Researcher: A tyrosine on a short strand near the target's N-terminus marks this site, with a phenylalanine from the binder resting against it. The target is a CatB-related O-acetyltransferase from Nitrospira sp., and the design is a 63-residue minibinder.

The target sequence is MYIEEGLIAGDYVYIGPYSQLSPQVHIGHYSSLSAHVAVVGRDHYCDTPGTPIVFSGRPPSCVTRIGADVLVGHGAILLRGITIGNGAIVGAGAVVTKDVPPYAIVGGVPARVLRYRFNEQEHAIHEAMLAEPTRRGTHPGRPR

The starting binder is RNLIDQVKDLKFLKIADPNDDTYKNPRLISVERVDEDDSTTLVFTYEVEDNGKKKEVVLFIGV

Predicted complex (target, then binder):
Amino acid sequence: MYIEEGLIAGDYVYIGPYSQLSPQVHIGHYSSLSAHVAVVGRDHYCDTPGTPIVFSGRPPSCVTRIGADVLVGHGAILLRGITIGNGAIVGAGAVVTKDVPPYAIVGGVPARVLRYRFNEQEHAIHEAMLAEPTRRGTHPGRPR
Amino acid sequence: RNLIDQVKDLKFLKIADPNDDTYKNPRLISVERVDEDDSTTLVFTYEVEDNGKKKEVVLFIGV
């Protein structure tokens, strides 16, 4: 487990074992990162002819945003600085290099949208719930 | 640095969208270890303020 500075969490967030979070990760309510999830930093610039990558400098710090009610599957890799919309699902072992739309289910290397969780009416119901103060469910959740 | 020191002063998001609004005055009030057959979870309970009212929020960390 390796969590760098600037983590901001919602209520009822889970971070699985062996996960590795670069600085400035924000995770919304109810979201779960499974085991071996990595948020990896954008490294050195690589676009200066005549300059080795290691001497090319680095982009400024950025925020990686994971929305509310997101599930990030086991072993997924997230590029630092992306936004994962509320309700999205990231498949196990996916490599996510671009923003993920809300409620999208994405998978693969590189990850692509496979489908959406909800139709229009179901989406509205879920969005209304997410706008409310956080609460606990009626089914068993985690141990607490 | 240990895990408790890394997260004891954590800020908490107030709402479900990405505007980064956070609760005031987070305070870690307990850490509970929960063991199951093939996993261990640390349960961090914080007290925060929401419009002058106290509220509990929880962070779970698998170890």

How do they meet?

Modeller: All the structures and binding effects here come from computation, not measurement. That tyrosine is the target's Tyr14. The binder's last strand runs alongside it, with Val58, Phe60 and Gly62 making backbone hydrogen bonds to the target between Asp11 and Ile15. This design is the first baseline.

Researcher: What does F12Y do? The binder's Phe12 sits in a loop with no lasting target contact.

Modeller: The variant outperforms the start in silico and becomes the baseline. The new tyrosine lies against the target's Glu4 and Glu5, and its backbone pairs with Leu7. The binder's Lys11 gains a salt bridge to Glu5, and its Leu3 reaches the target's Ile3. A ring with a polar tip probably suits this acidic loop better.

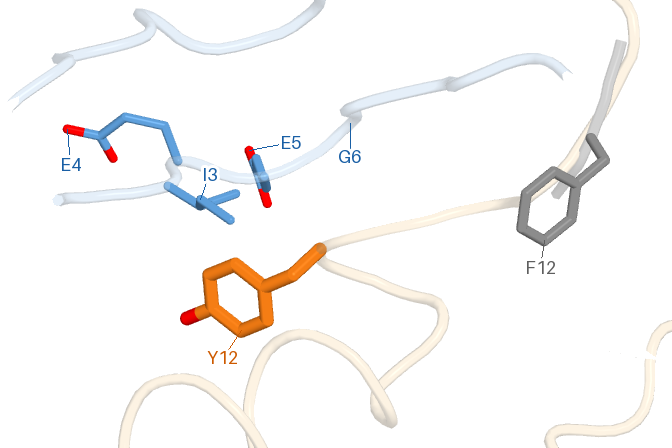
F12Y beside the target's Glu4 and Glu5, with the old binder laid onto the new pose, the old side chain gray, the new one orange and target residues blue. These views use one predicted model apiece and draw its polar contacts as dashes; the discussion ignores those that don't recur across predictions.

Researcher: And I15L? The binder's Ile15, in its first strand, only grazes the target's Ala9.

Modeller: That substitution is computed to be unfavorable, so the baseline stays. Leucine grazes Ala9 too. The binder's Thr41 and Ile61 gain contacts, while its Lys11 loses the target's Glu5 and Gly6. Moving the side chain's branch may nudge the strand, but the local contacts offer no explanation.

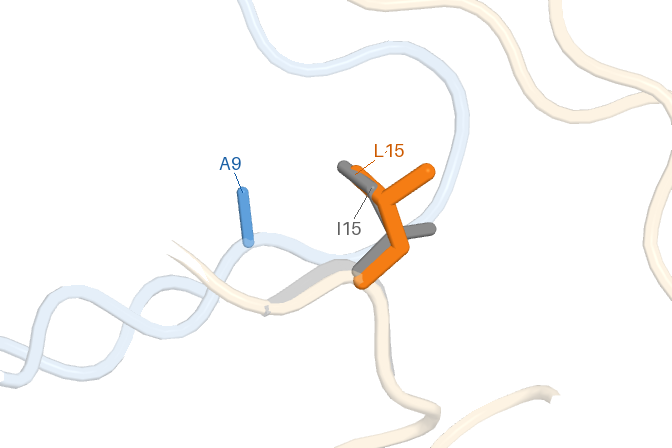
I15L next to the target's Ala9.

Researcher: In the same strand, the binder's Lys14 pairs through its backbone with the target's Leu7 and Ala9. What about K14Q?

Modeller: It is predicted to destabilize the complex greatly and is not kept. Glutamine preserves the pairing, although the binder's Lys55 loses its bond to the backbone of the target's Thr134. Lysine's positive charge may matter near the target's acidic N-terminal stretch, but no salt bridge shows this.

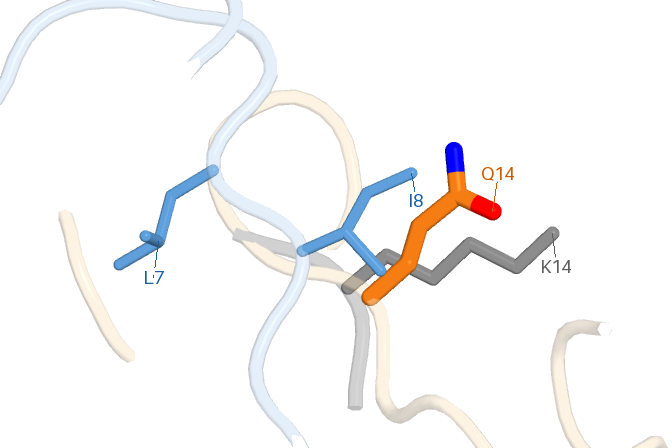
K14Q with the target's Leu7 and Ile8.

Researcher: The binder's Phe60 rests against the target's Tyr12, Tyr14 and Arg142, and its backbone pairs with Val13 and Ile15. How does F60K fare?

Modeller: Expect a much weaker binder, so phenylalanine stays. Lysine holds the backbone bonds and touches the target's Tyr14, but loses Tyr12 and Arg142. A flexible chain probably cannot cover this surface as a flat ring does, and it brings positive charge toward an arginine.

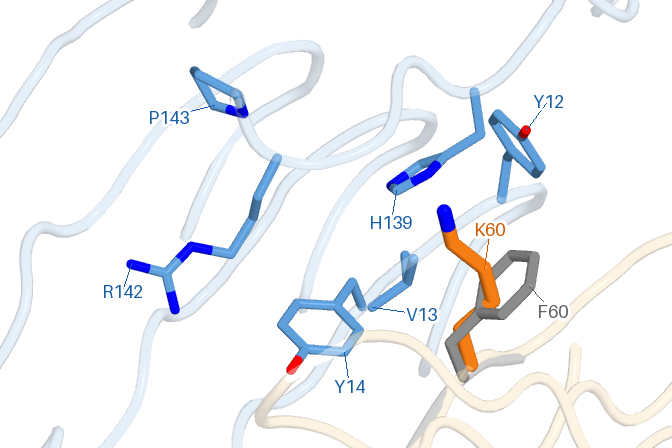
F60K among the target's Tyr12, Tyr14 and Arg142.

Researcher: What about E36D? Glu36, in the binder's second strand, just brushes the target's Pro143.

Modeller: This variant underperforms badly in silico and is dropped. Aspartate makes no lasting contact. The binder's Val34 also lets go of Pro143, and its Phe60 of Arg142. The shorter side chain may loosen the hold on the target's C-terminal tail in this baseline, though the effect is large for so light a contact.

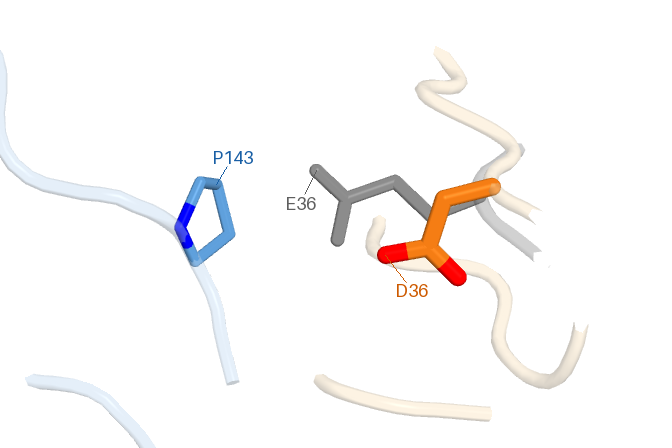
E36D near the target's Pro143.

Researcher: Now take K14L with G62W. The binder's Lys14 pairs with the target's Leu7 and Ala9, and its Gly62 with Ile15.

Modeller: Together they are computed to be highly unfavorable, and neither is kept. The prediction settles on no reliable arrangement, so there are no new contacts to interpret. Lost charge or crowding by tryptophan could be responsible, and this variant cannot separate them.

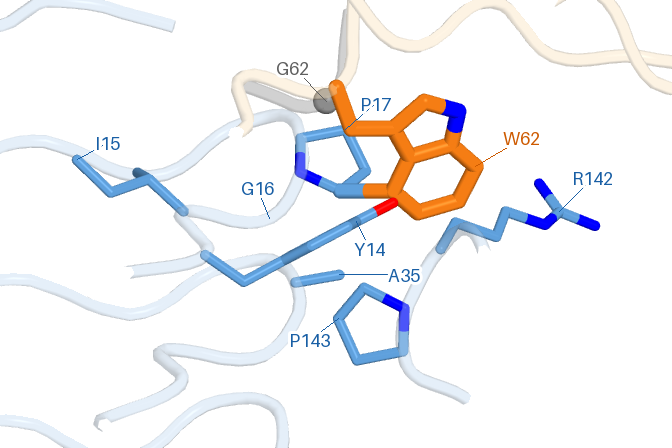
G62W with the target's Tyr14, Ile15, Gly16 and Pro17.

Researcher: How about E36Q with F60W? The binder's Glu36 brushes the target's Pro143, while its Phe60 covers Tyr12, Tyr14 and Arg142.

Modeller: The pair is predicted to destabilize the complex severely, leaving the baseline unchanged. Glutamine hydrogen-bonds to the backbone of the target's Gly141. Tryptophan keeps both tyrosines but trades Arg142 for Thr138, His139 and Pro140, and the binder's Lys11 loses its salt bridge. The tail may be accommodating these residues awkwardly, though neither can be blamed alone.

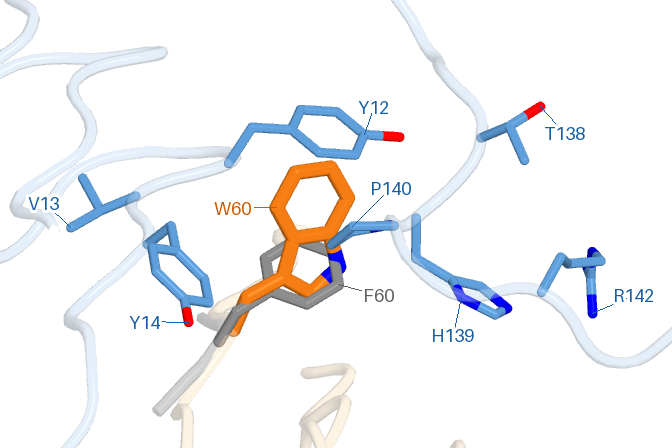
F60W with the target's Tyr12, Tyr14, Thr138, His139, Pro140 and Arg142.

Researcher: K14E reverses the charge where the binder pairs with the target's Leu7 and Ala9. What follows?

Modeller: A far weaker binder is expected, and lysine stays. Glutamate preserves the pairing and touches the target's Ile8, and the binder's Glu36 gains a salt bridge to Arg142. However, its Lys11 and Leu3 lose the target's Glu5 and Ile3. As with glutamine, removing positive charge near an acidic region is a plausible cause.

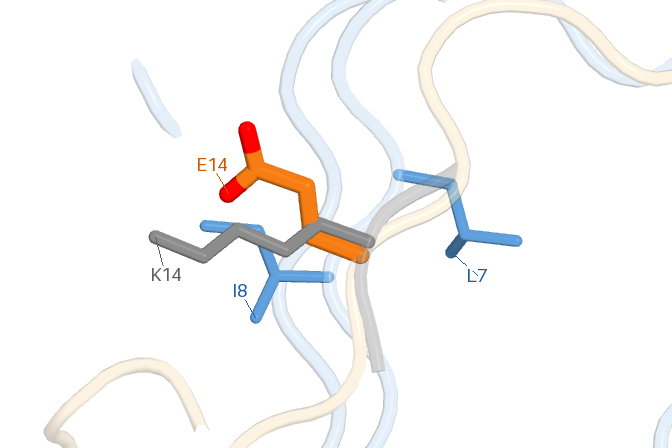
K14E alongside the target's Leu7 and Ile8.

Researcher: What of L3F with A16F? Leu3, in the binder's helix, touches the target's Ile3, and the binder's Ala16 makes backbone bonds to Ala9 and Gly10.

Modeller: In silico the variant falls far below the baseline and is set aside. The binder shifts, neither phenylalanine finds a lasting contact, and its Lys11 loses the target's Glu5 and Gly6. One or both rings may be too bulky for the original fit.

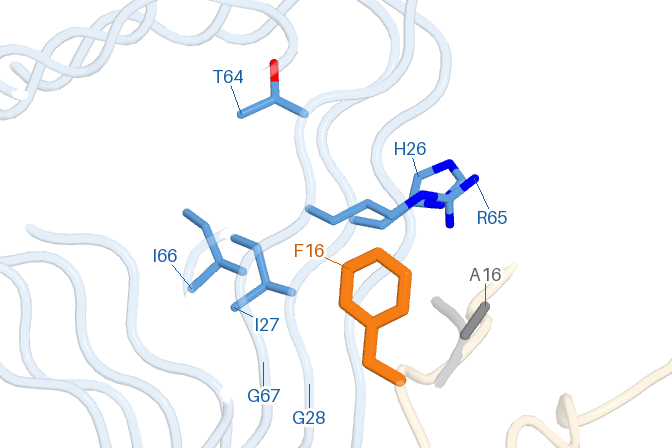
A16F, with the old binder laid onto the new pose and the target's His26, Ile27, Gly28 and Thr64 to Gly67 drawn.

Researcher: And Q6N with A16E? The binder's helical Gln6 lightly touches the target's Ile3, and its Ala16 pairs with Ala9 and Gly10.

Modeller: This combination is computed to be strongly unfavorable and is not adopted. The binder shifts again. Asparagine has no lasting contact, while glutamate touches the target's Ile8 and keeps the bond to Ala9 but not Gly10. Either the shorter helix residue or the added negative charge could be the cause.

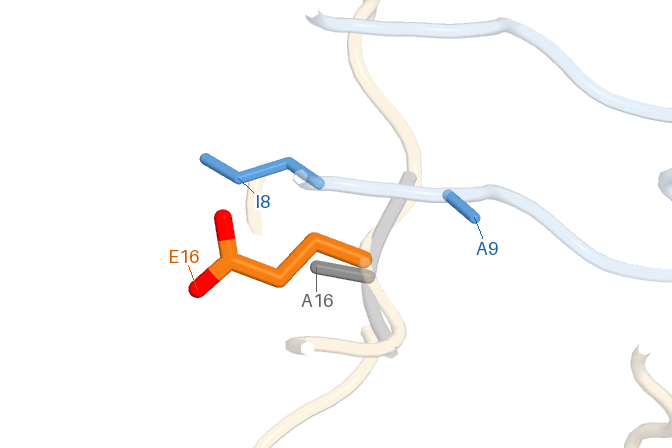
A16E by the target's Ile8 and Ala9.

Researcher: F60P replaces the binder's ring against the target's Tyr12, Tyr14 and Arg142, at a position paired with Val13 and Ile15. What is the prediction?

Modeller: It is predicted to destabilize the complex heavily, so the baseline holds. No trustworthy binding arrangement emerges. Proline lacks both the aromatic face and the backbone NH needed for strand pairing, so it probably disrupts both kinds of contact.

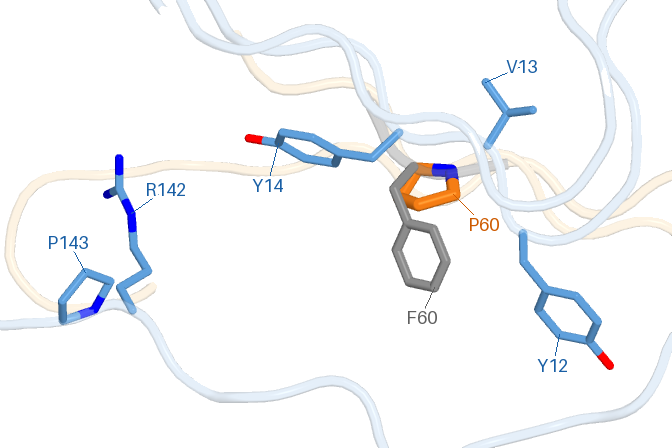
F60P with the target's Tyr12, Val13, Tyr14 and Arg142.

Researcher: Consider Y12F with V58N. The binder's Tyr12 meets the target's Glu4, Glu5 and Leu7. Its Val58 makes backbone bonds to the target's Asp11 and Tyr12, and leans on that tyrosine.

Modeller: The variant underperforms in silico, and both substitutions are discarded. Phenylalanine touches the target's Ala9 in place of the acidic loop and Leu7. Asparagine keeps the backbone bonds but stops leaning on the tyrosine. Undoing F12Y could account for the decline, so asparagine's share is unclear.

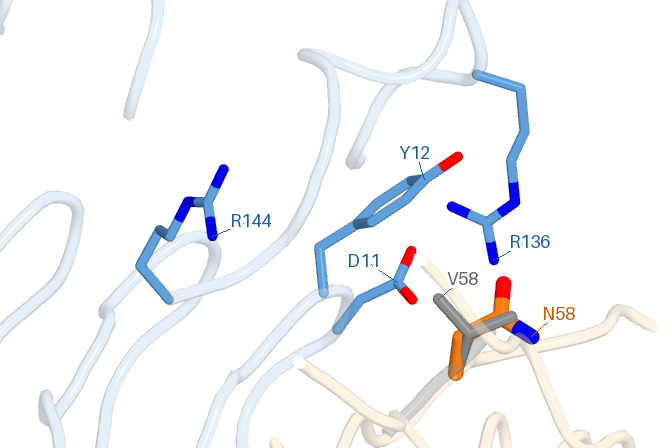
V58N with the target's Asp11, Tyr12, Arg136 and Arg144.

Researcher: What does G62S do? The binder's Gly62 has only its backbone pairing with the target's Ile15.

Modeller: It is expected to make a much weaker binder, so glycine remains. Serine keeps the pairing and adds contacts with the target's Tyr14, Gly16 and Pro17, while the binder's Lys11 loses Glu5 and Gly6. The new contacts may reflect crowding where there is little room for a side chain, which would also fit the G62W variant.

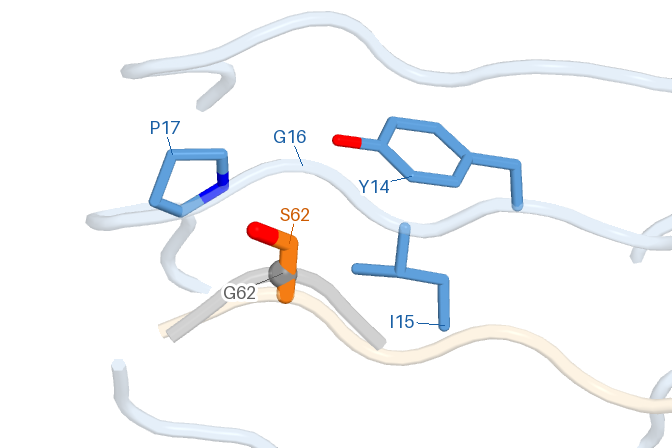
G62S with the target's Tyr14, Ile15, Gly16 and Pro17.

Researcher: Valine is hydrophobic and suits strands. How does F60V compare with the binder's ring across the target's Tyr12, Tyr14 and Arg142?

Modeller: It is computed to be very unfavorable and is not retained. Valine keeps the backbone bonds and the target's Tyr14 but loses Tyr12 and Arg142, just as lysine does. The binder's Val34 also loses Pro143. Hydrophobicity alone seems insufficient without phenylalanine's reach and shape.

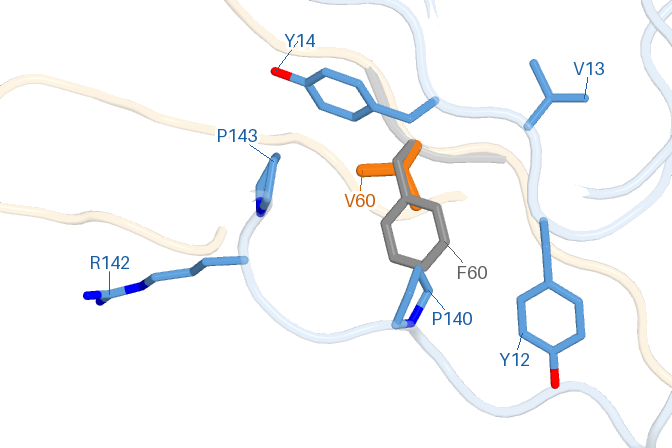
F60V among the target's Tyr12, Tyr14, Arg142 and Pro143.

Researcher: What about I15L with A16T? The binder's Ile15 grazes the target's Ala9, and its Ala16 pairs with Ala9 and Gly10.

Modeller: The pair is predicted to stabilize the complex and becomes the baseline. Leucine still only grazes Ala9. Threonine gives up Gly10 but keeps the Ala9 pairing and adds a side-chain hydrogen bond to that residue's backbone. The binder's Leu3, Gln6 and Lys14 gain contacts with the target's Ile15, Gly6 and Ile8, respectively.

Since I15L alone is computed to be unfavorable, threonine's hydroxyl is a plausible contributor, but A16T never appears alone and the substitutions may cooperate. The binder's Lys11 loses its salt bridge here too, so that loss cannot by itself explain the earlier declines.

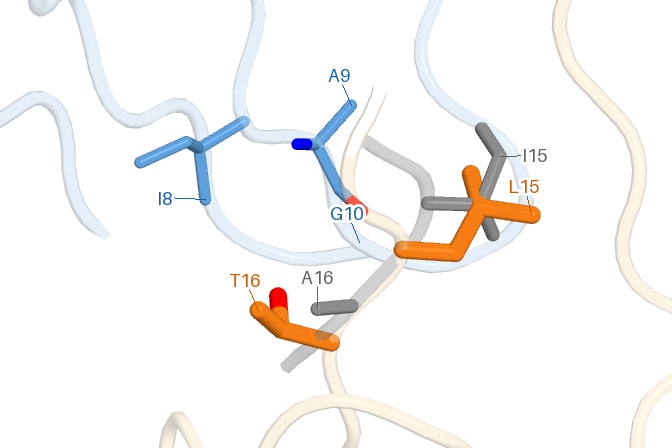
A16T and I15L along the target's Ile8, Ala9 and Gly10.

Researcher: In this baseline the binder's Glu36 rests on the target's Pro143. What does E36D do here?

Modeller: It performs about the same in silico, and the baseline stays. Aspartate again makes no lasting contact, and the binder's Gln6 loses its bonds to the target's Ile3 and Gly6. This time the binder's Val34 and Phe60 keep their hold on the tail, which may explain the tolerance. The cost of this substitution evidently depends on the surrounding design.

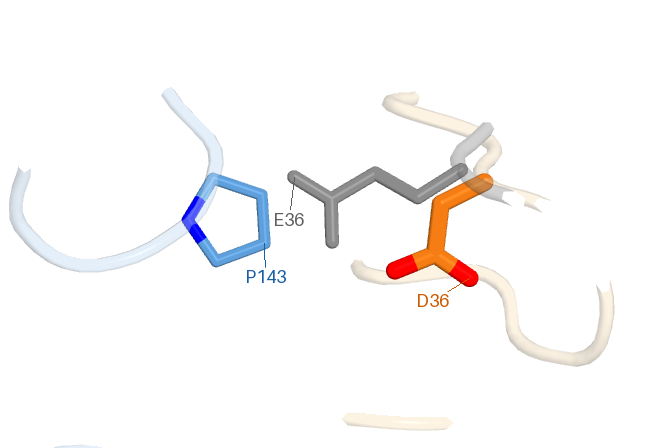
E36D and the target's Pro143.

Researcher: Which design comes out best overall?

Modeller: The one carrying F12Y, I15L and A16T. It is expected to be a far stronger binder than the start, and its interface is predicted with confidence.

Its sequence is RNLIDQVKDLKYLKLTDPNDDTYKNPRLISVERVDEDDSTTLVFTYEVEDNGKKKEVVLFIGV

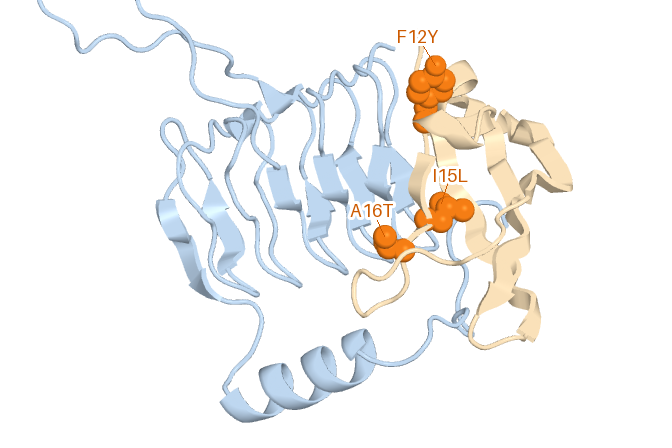
The whole final complex, with the target pale blue, the binder pale orange and the side chains that differ from the start as orange spheres.

Researcher: So what does this target want from a binder?

Modeller: The predictions favor backbone pairing along two stretches. Binder positions 58, 60 and 62 follow the target from Asp11 to Ile15, while positions 12, 14 and 16 pair with Leu7 and Ala9.

On the first stretch, they favor phenylalanine at 60, spanning the target's Tyr12, Tyr14 and Arg142, and glycine at 62. On the second, they favor tyrosine at 12 beside the target's Glu5, lysine at 14, and threonine at 16 together with leucine at 15. Around these, the binder's Leu3 and Ile61 make hydrophobic contacts with the target's Met1 and Ile15, and its Glu32 and Val34 hold Arg144 and Pro143.

The predictions disfavor lysine, valine or proline at 60, even a small side chain at 62, and glutamine or glutamate at 14. Large or acidic residues at 16 are suspect, though they appear only in combinations. Intact backbone bonds and extra contacts do not ensure stronger predicted binding, so each side chain needs the right size and chemistry for its surroundings.